Target, a bacterial transcriptional regulator: MNGPTPRNTAAPASREDWHPADIVAALRKAGWSLRRLSVHNNQYPNSFAKALARPWPKAERLIAEAIGIPPEEIWPTRHAKRLERIARRDQRAAEGRASRPRRRSANPSPTA
Starting binder, a nanobody, numbered sequentially along the chain: QVQLVESGGGLVQAGGSLRLSCAASGYGVIIDFAGWFRQAPGKEREGVAAMSPGGTLTLYADSVKGRFTISRDKGKNTVYLQMDSLKPEDTATYYCAADILSASSDASFHWGQGTQVTVSS

A model of the two together, with the target as the first chain:
Amino acid sequence: MNGPTPRNTAAPASREDWHPADIVAALRKAGWSLRRLSVHNNQYPNSFAKALARPWPKAERLIAEAIGIPPEEIWPTRHAKRLERIARRDQRAAEGRASRPRRRSANPSPTA
Amino acid sequence: QVQLVESGGGLVQAGGSLRLSCAASGYGVIIDFAGWFRQAPGKEREGVAAMSPGGTLTLYADSVKGRFTISRDKGKNTVYLQMDSLKPEDTATYYCAADILSASSDASFHWGQGTQVTVSS
């Protein structure tokens, strides 16, 4: 991990997100499966498998807790992008949006 | 009914330090991604610092790098901004903003009310 440029830039956490197989293996080593972790948290069996494919902050936190490392170590790219969106959020809200966007994967930002 | 409440602003001489706090109110809430923003009179609001849920990814504006540090508490319901070596140009209203997680819902984004920081020369 290298020193970043300073302006609202992520630290060099441009490493790839863990492969889903590696996440599953780490969970199993910690005594969990996605099925058991999902049911343990009042979800349909294996629901947390969706977090392997797409952003789901709550499931990411719970998977990471079960493994015992921060979620940004499992999903460095996913979390760096989310961090950058947070860092820029105010300028978009000042331009005419007062809503609290939870549309991180949907149509959240004005691309024009 | 989640609220973010900033505190710790005030008047300080150039070269001084302040520590801002941002606390999430509400039962069972966790601050996930968080950031600090500021707006000086006549200027656009700008991002100052941001931090990931685990505290291991951070971003800083060029103008504050090496002087400001974002951090969070163990309970994950408070985020801080340590501001050292303050300059008159740091004078602004400082806001926190964050994704908040609760037991019953996914993340929702909230703004604090702002706290004034004034740095005299």

Every structure here is a computed model, and whether a mutation strengthens, weakens or maintains binding is likewise a computed judgment, not a measurement.

### Trial 1: S52D + L101I

This mutant changes Ser52 in CDR2 to Asp and Leu101 in CDR3 to Ile. Computed binding goes down, so the starting design remains the template. S52D swaps a small neutral side chain for a charged one, while L101I only reshapes a nonpolar one. Neither the template nor the mutant has a dependable modelled pose, so no contacts explain the drop, and the two mutations cannot be separated.

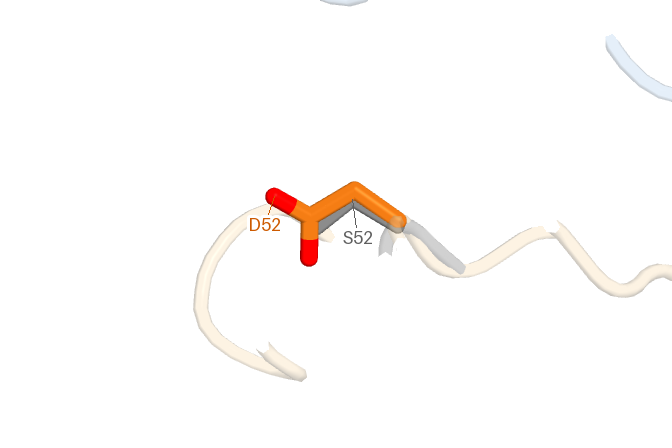
Close-up of S52D, with the old side chain gray, the new one orange and target residues blue; the old binder is laid onto the new pose, and no target residue is close enough to be drawn. These views use one predicted model apiece and draw its polar contacts as dashes; the text counts only contacts that most of the models share.

### Trial 2: G55D + S104A

Here Gly55 in CDR2 becomes Asp, and Ser104 in CDR3 becomes Ala. The mutant scores below the template, which stays as it was. One mutation adds a negative charge where there was no side chain; the other removes a hydroxyl. With no reliable pose on either side, the contacts are silent about which change matters.

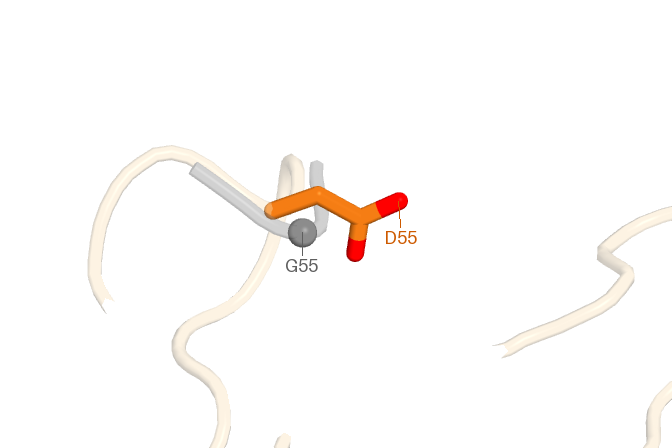
Close-up of G55D, with the old binder laid onto the new pose and no target residue close enough to be drawn.

### Trial 3: L57Y

Leu57, in CDR2, is replaced by Tyr. The mutation is predicted to impair binding, and the template is kept. Tyr is larger than Leu and brings an aromatic ring and a hydroxyl. Since this is a single mutation, the loss belongs to it, but the models place neither side chain with confidence, so the cause stays open.

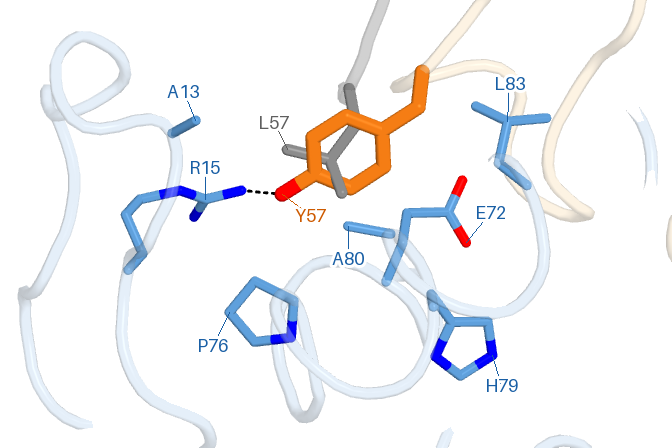
Close-up of L57Y near the target's Glu72, Pro76, His79, Ala80 and Leu83.

### Trial 4: L57F + T58V

Leu57 is now changed to Phe, and its CDR2 neighbor Thr58 to Val. The mutant is inferior by the score and is not carried forward. Phe keeps position 57 nonpolar but makes it bulkier and aromatic, while Val removes the hydroxyl of Thr58. Again there is no trustworthy pose to show what either change does at the target.

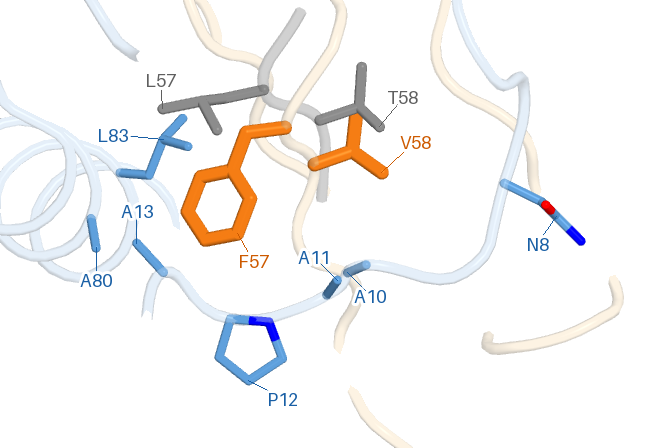
Close-up of L57F + T58V near the target's Asn8, Pro12, Ala80 and Leu83.

### Trial 5: L57Q

Leu57 becomes Gln, a side chain that is polar but uncharged. Computed binding falls, and the template does not change. The swap gives up a purely nonpolar side chain, which may be what costs it, though without a dependable pose that is only a guess.

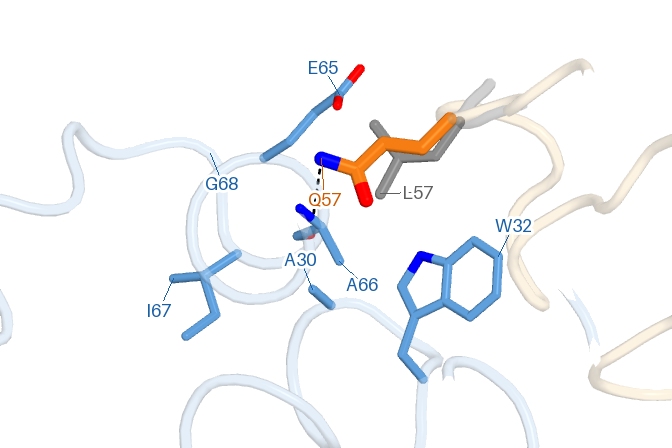
Close-up of L57Q, with the old binder laid onto the new pose, near the target's Trp32, Glu65, Ala66 and Ile67.

### Trial 6: T56L

Thr56 in CDR2 is changed to Leu. The mutant is superior by the score and becomes the new template. No contact could be assigned to Thr56, but Leu56 is modelled against the target's Pro70 and Glu72, with its backbone hydrogen-bonded to Glu72. A likely reason is that the larger, nonpolar Leu offers more surface to Pro70 than Thr does.

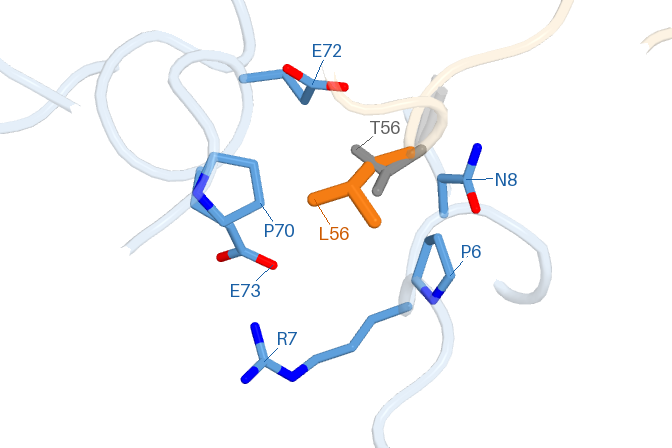
Close-up of T56L near the target's Pro70, Glu72 and Glu73.

### Trial 7: F33Y + L56T + A103R

Three mutations come together: Phe33 in CDR1 to Tyr, Leu56 back to Thr, and Ala103 in CDR3 to Arg. The mutant scores below the template, which is retained. In the template, Phe33 lies against the target's His79, Arg82, Leu83 and Ile86, Leu56 holds its place at Pro70 and Glu72, and the backbone of Ala103 bonds to Lys58. None of these contacts can be assigned in the mutant. Losing the nonpolar Leu56 may contribute, but the trial does not isolate it.

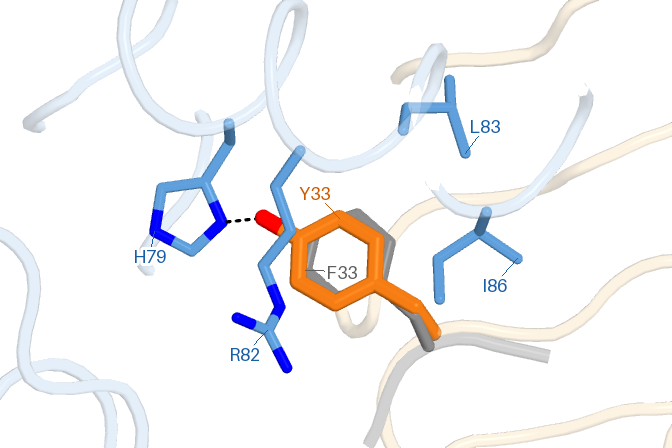
Close-up of F33Y near the target's His79, Arg82, Leu83 and Ile86.

### Trial 8: L101Y + D106E

Both mutations are in CDR3: Leu101 to Tyr and Asp106 to Glu. Computed binding goes up by a large margin, and the mutant is the new template. Leu101 touches the target's Lys58 and Arg61; Tyr101 keeps only Arg61. Asp106 hydrogen-bonds to Trp56; Glu106 keeps that bond and also reaches Lys58. The longer acidic side chain probably suits the basic Lys58, but the pose shifts as well, and the gain belongs to the pair.

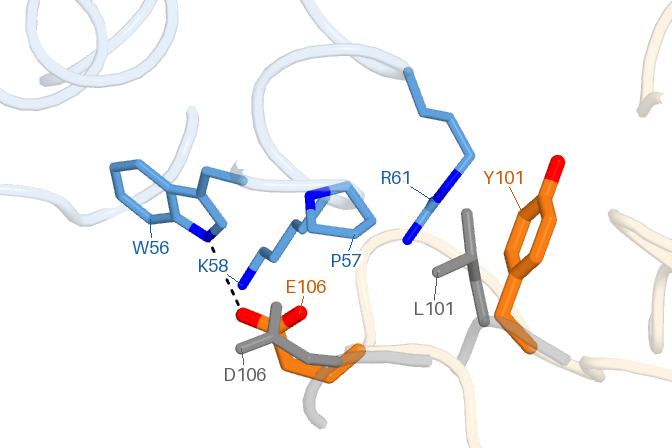
Close-up of L101Y + D106E near the target's Trp56, Pro57, Lys58 and Arg61.

### Trial 9: L56F + L59K

In CDR2, Leu56 becomes Phe and Leu59 becomes Lys. The mutant falls far below the template by the score and is dropped. The template's Leu56 sits on Pro70 and Glu72, and its Leu59 on the target's Leu83 and Glu84. The mutant has no dependable pose. Putting a charged Lys beside the nonpolar Leu83 is a plausible cost, though L56F may share the blame.

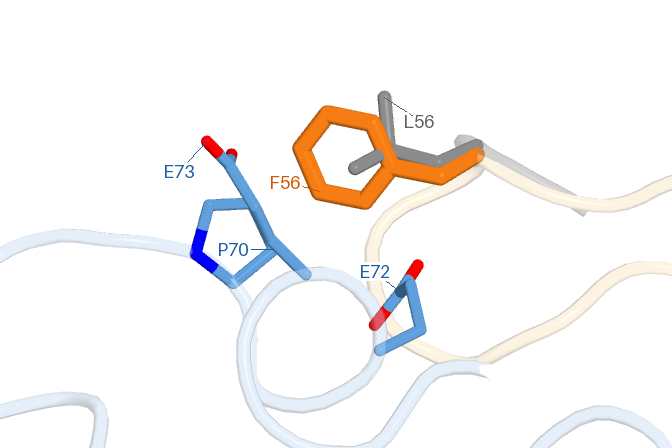
Close-up of L56F, with the mutant laid onto the earlier design's pose, near the target's Pro70, Glu72 and Glu73.

### Trial 10: I30F + A103R

Ile30 in CDR1 changes to Phe, and Ala103 in CDR3 to Arg. The pair is predicted to improve binding, and it is carried forward as the template. The contacts do not say why: neither Ile30 nor Phe30 holds a steady target contact, and residue 103 keeps the same backbone hydrogen bond to Arg61. The pose does shift, so the benefit may be indirect.

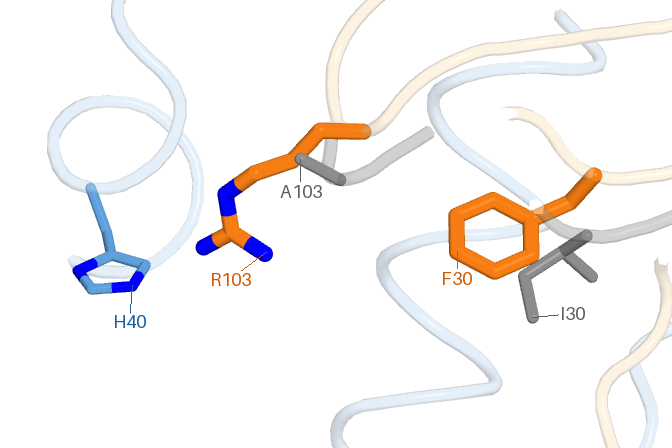
Close-up of I30F + A103R, with the target's His40 the only target residue drawn.

### Trial 11: F33V + L57M + D99Q

This mutant combines Phe33 to Val in CDR1, Leu57 to Met in CDR2 and Asp99 to Gln in CDR3. It scores above the template and replaces it. Val33 keeps contact with Arg82, Leu83 and Ile86 but gives up His79. Met57 keeps Glu72, His79 and Ala80 and adds Pro76, perhaps because Met is long and flexible. Residue 99 has little contact either way. As the pose shifts, Phe30 comes to rest on Arg61 and Asp32 on Pro57, while two backbone hydrogen bonds from CDR3 disappear. No single mutation can claim the gain.

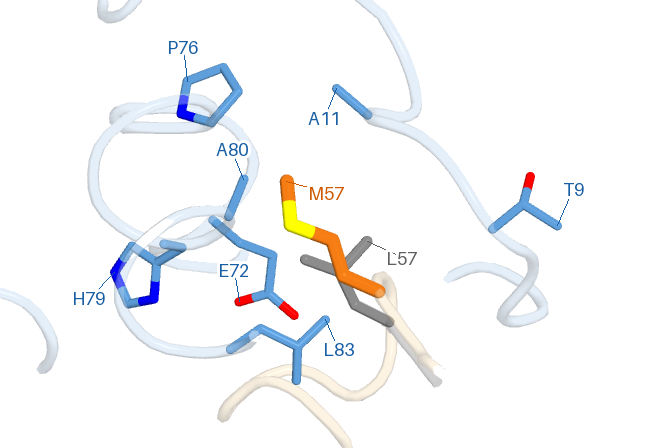
Close-up of L57M near the target's Glu72, Pro76, His79, Ala80 and Leu83.

### Trial 12: D32F

Asp32, in CDR1, is replaced by Phe. Computed binding drops sharply, and the template stands. Asp32 touches Pro57 and forms a salt bridge with the target's Arg82, despite lying near the like-charged Glu60. Phe carries no charge and cannot make that salt bridge, which probably explains much of the loss. The mutant has no reliable pose of its own.

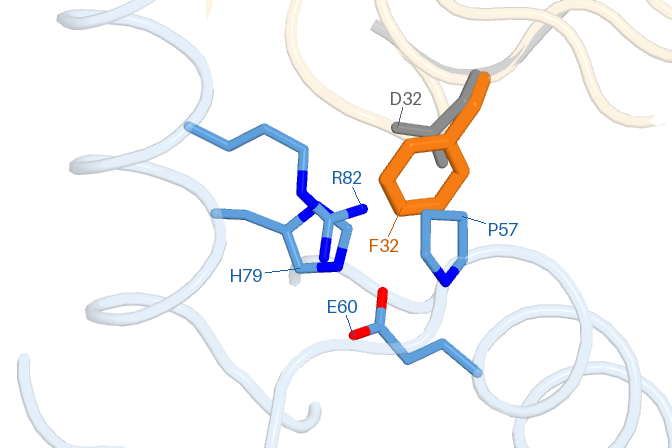
Close-up of D32F, with the mutant laid onto the earlier design's pose, near the target's Pro57, Glu60, His79 and Arg82.

### Trial 13: Y101I

Tyr101 in CDR3 is changed to Ile. Computed binding is essentially unchanged, and the template is kept. Ile101 still rests on Pro57, Lys58 and Arg61, but the hydrogen bond between Tyr101 and Arg61 is gone. The shared nonpolar contact seems to do most of the work here, with the hydrogen bond adding little.

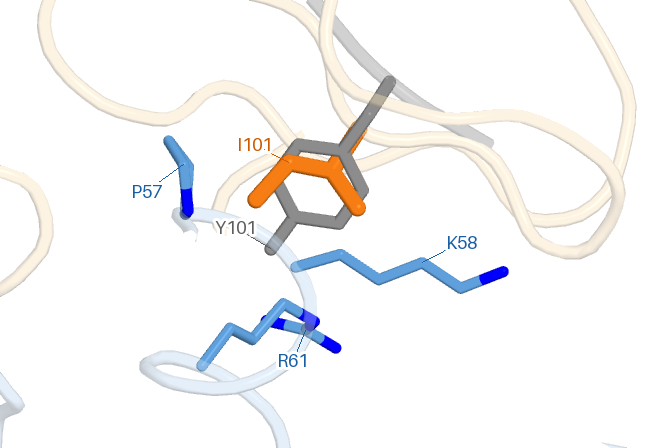
Close-up of Y101I near the target's Pro57, Lys58 and Arg61.

### Trial 14: A107Y

Ala107, late in CDR3, becomes Tyr. The mutation is predicted to impair binding, so the template does not change. Both side chains touch Pro57, yet with Tyr the pose shifts and Asp32 loses its salt bridge with Arg82 and its contact with Pro57. The much larger side chain may be crowding out a better arrangement.

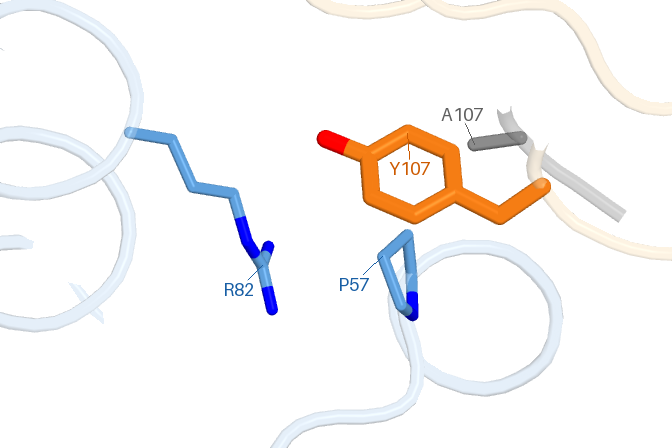
Close-up of A107Y near the target's Pro57 and Arg82.

### Trial 15: Y101R

Position 101 is tested again, this time with Tyr changed to Arg. The mutant is far inferior by the score, and the template holds. Arg101 touches only Arg61, a residue of like charge, and loses Pro57 and Lys58. The shifted pose gains three backbone hydrogen bonds from CDR3, but they do not rescue it. Repulsion between positive charges is the likely problem.

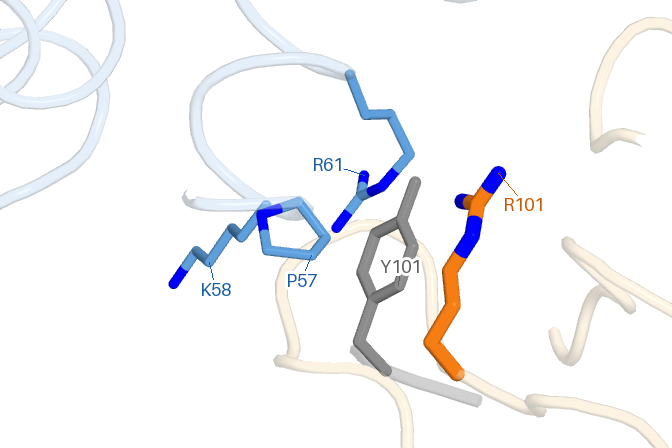
Close-up of Y101R near the target's Pro57, Lys58 and Arg61.

### Trial 16: F109W

Phe109, at the end of CDR3, becomes Trp. Computed binding goes down, and the template is retained. Phe109 lies on the target's Ile86 and Arg89; Trp109 keeps only Ile86. Elsewhere, Glu106 no longer touches Lys58, and the backbone bond from Ser105 to Lys58 is lost. The bulkier ring system may fit this spot less well, even though it is also aromatic.

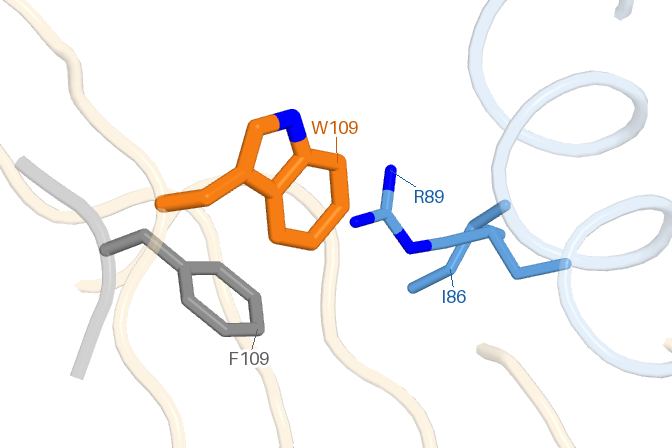
Close-up of F109W near the target's Ile86 and Arg89.

### Trial 17: L59I + F109N

Leu59 in CDR2 changes to Ile, and Phe109 to Asn. The mutant scores below the template and is set aside. Ile59 stays on Leu83 but loses Glu84, while Asn109 makes only marginal contact with Arg89 and none with Ile86. Replacing a large nonpolar ring with a small polar group probably hurts, although the share due to L59I is unknown.

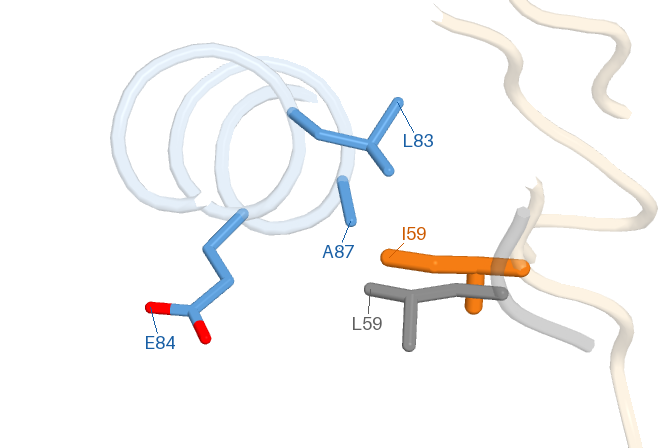
Close-up of L59I near the target's Leu83, Glu84 and Ala87.

### Trial 18: G55D + L56F

Two CDR2 neighbors change: Gly55 to Asp and Leu56 to Phe. Computed binding falls by a wide margin, and the template remains. Asp55 keeps its backbone hydrogen bond to Glu72, and Phe56 still touches Pro70 and Glu72 but loses its own backbone bond to Glu72. The pose shifts, and Glu106 leaves Lys58. A new negative charge near Glu72 is a plausible cost, but the pair is not separated.

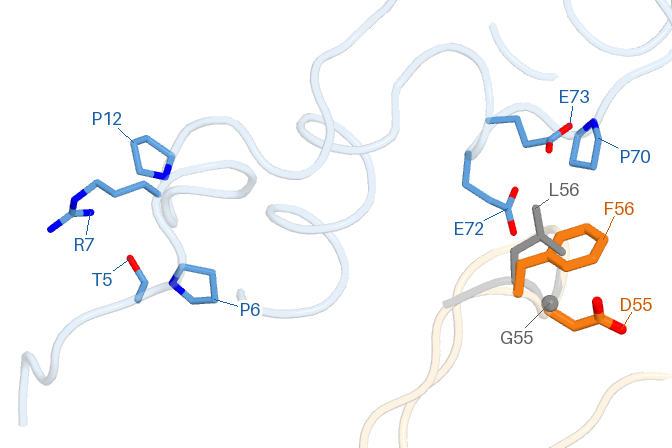
Close-up of G55D + L56F near the target's Pro12, Pro70, Glu72 and Glu73.

### The best design

The mutant from trial 11 ranks highest, and its computed binding is far better than the starting design's. It carries I30F, F33V, T56L, L57M, D99Q, L101Y, A103R and D106E, and its modelled interface is confident.

Final binder: QVQLVESGGGLVQAGGSLRLSCAASGYGVFIDVAGWFRQAPGKEREGVAAMSPGGLMTLYADSVKGRFTISRDKGKNTVYLQMDSLKPEDTATYYCAAQIYSRSSEASFHWGQGTQVTVSS

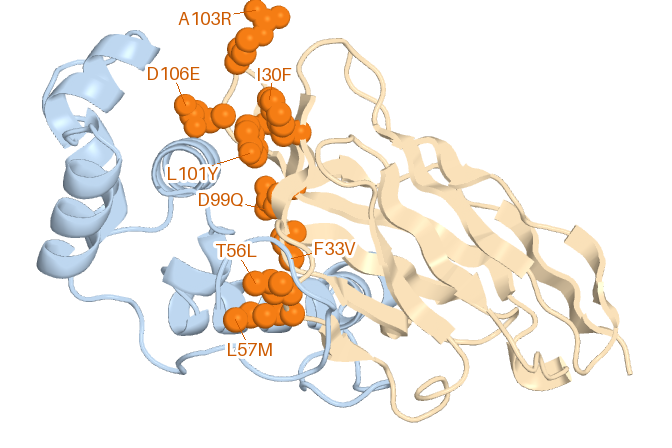
The whole final complex, with the target pale blue, the binder pale orange, and the side chains that differ from the start shown as orange spheres.

### What this target wants from a binder

The predictions favor a nonpolar CDR2 set against the target's helices. Leu at position 56 has the clearest support, since T56L improves the score alone; Phe there appears only in losing pairs. At 57, Tyr and Gln each lower the score alone, and Phe does so beside T58V, all in the starting design. Met appears in a winning trio, so it is promising but unproven alone. Leu59 sits well on Leu83; Lys and Ile both lose there, but in company. Small Ser52 and Gly55 lie by Glu72, and Asp at either position appears only in losing pairs.

In CDR1, the predictions favor keeping an acid at position 32 to pair with Arg82. Val33 fits the nonpolar patch around Leu83 and Ile86, though its own effect is not isolated.

CDR3 meets a basic patch at Lys58 and Arg61. Glu106, which pairs with Lys58 in the final model, suits it. At 101, Tyr and Ile score alike, while Arg is strongly disfavored. Position 107 is better small, and 109 favors Phe over Trp; Asn there also loses, alongside L59I.

In short, the predictions favor nonpolar side chains of moderate size facing the target's nonpolar surface and acids facing its Arg82 and Lys58. They advise against positive charge beside Arg61, added bulk at 107 or 109, and, more tentatively, extra negative charge near Glu72.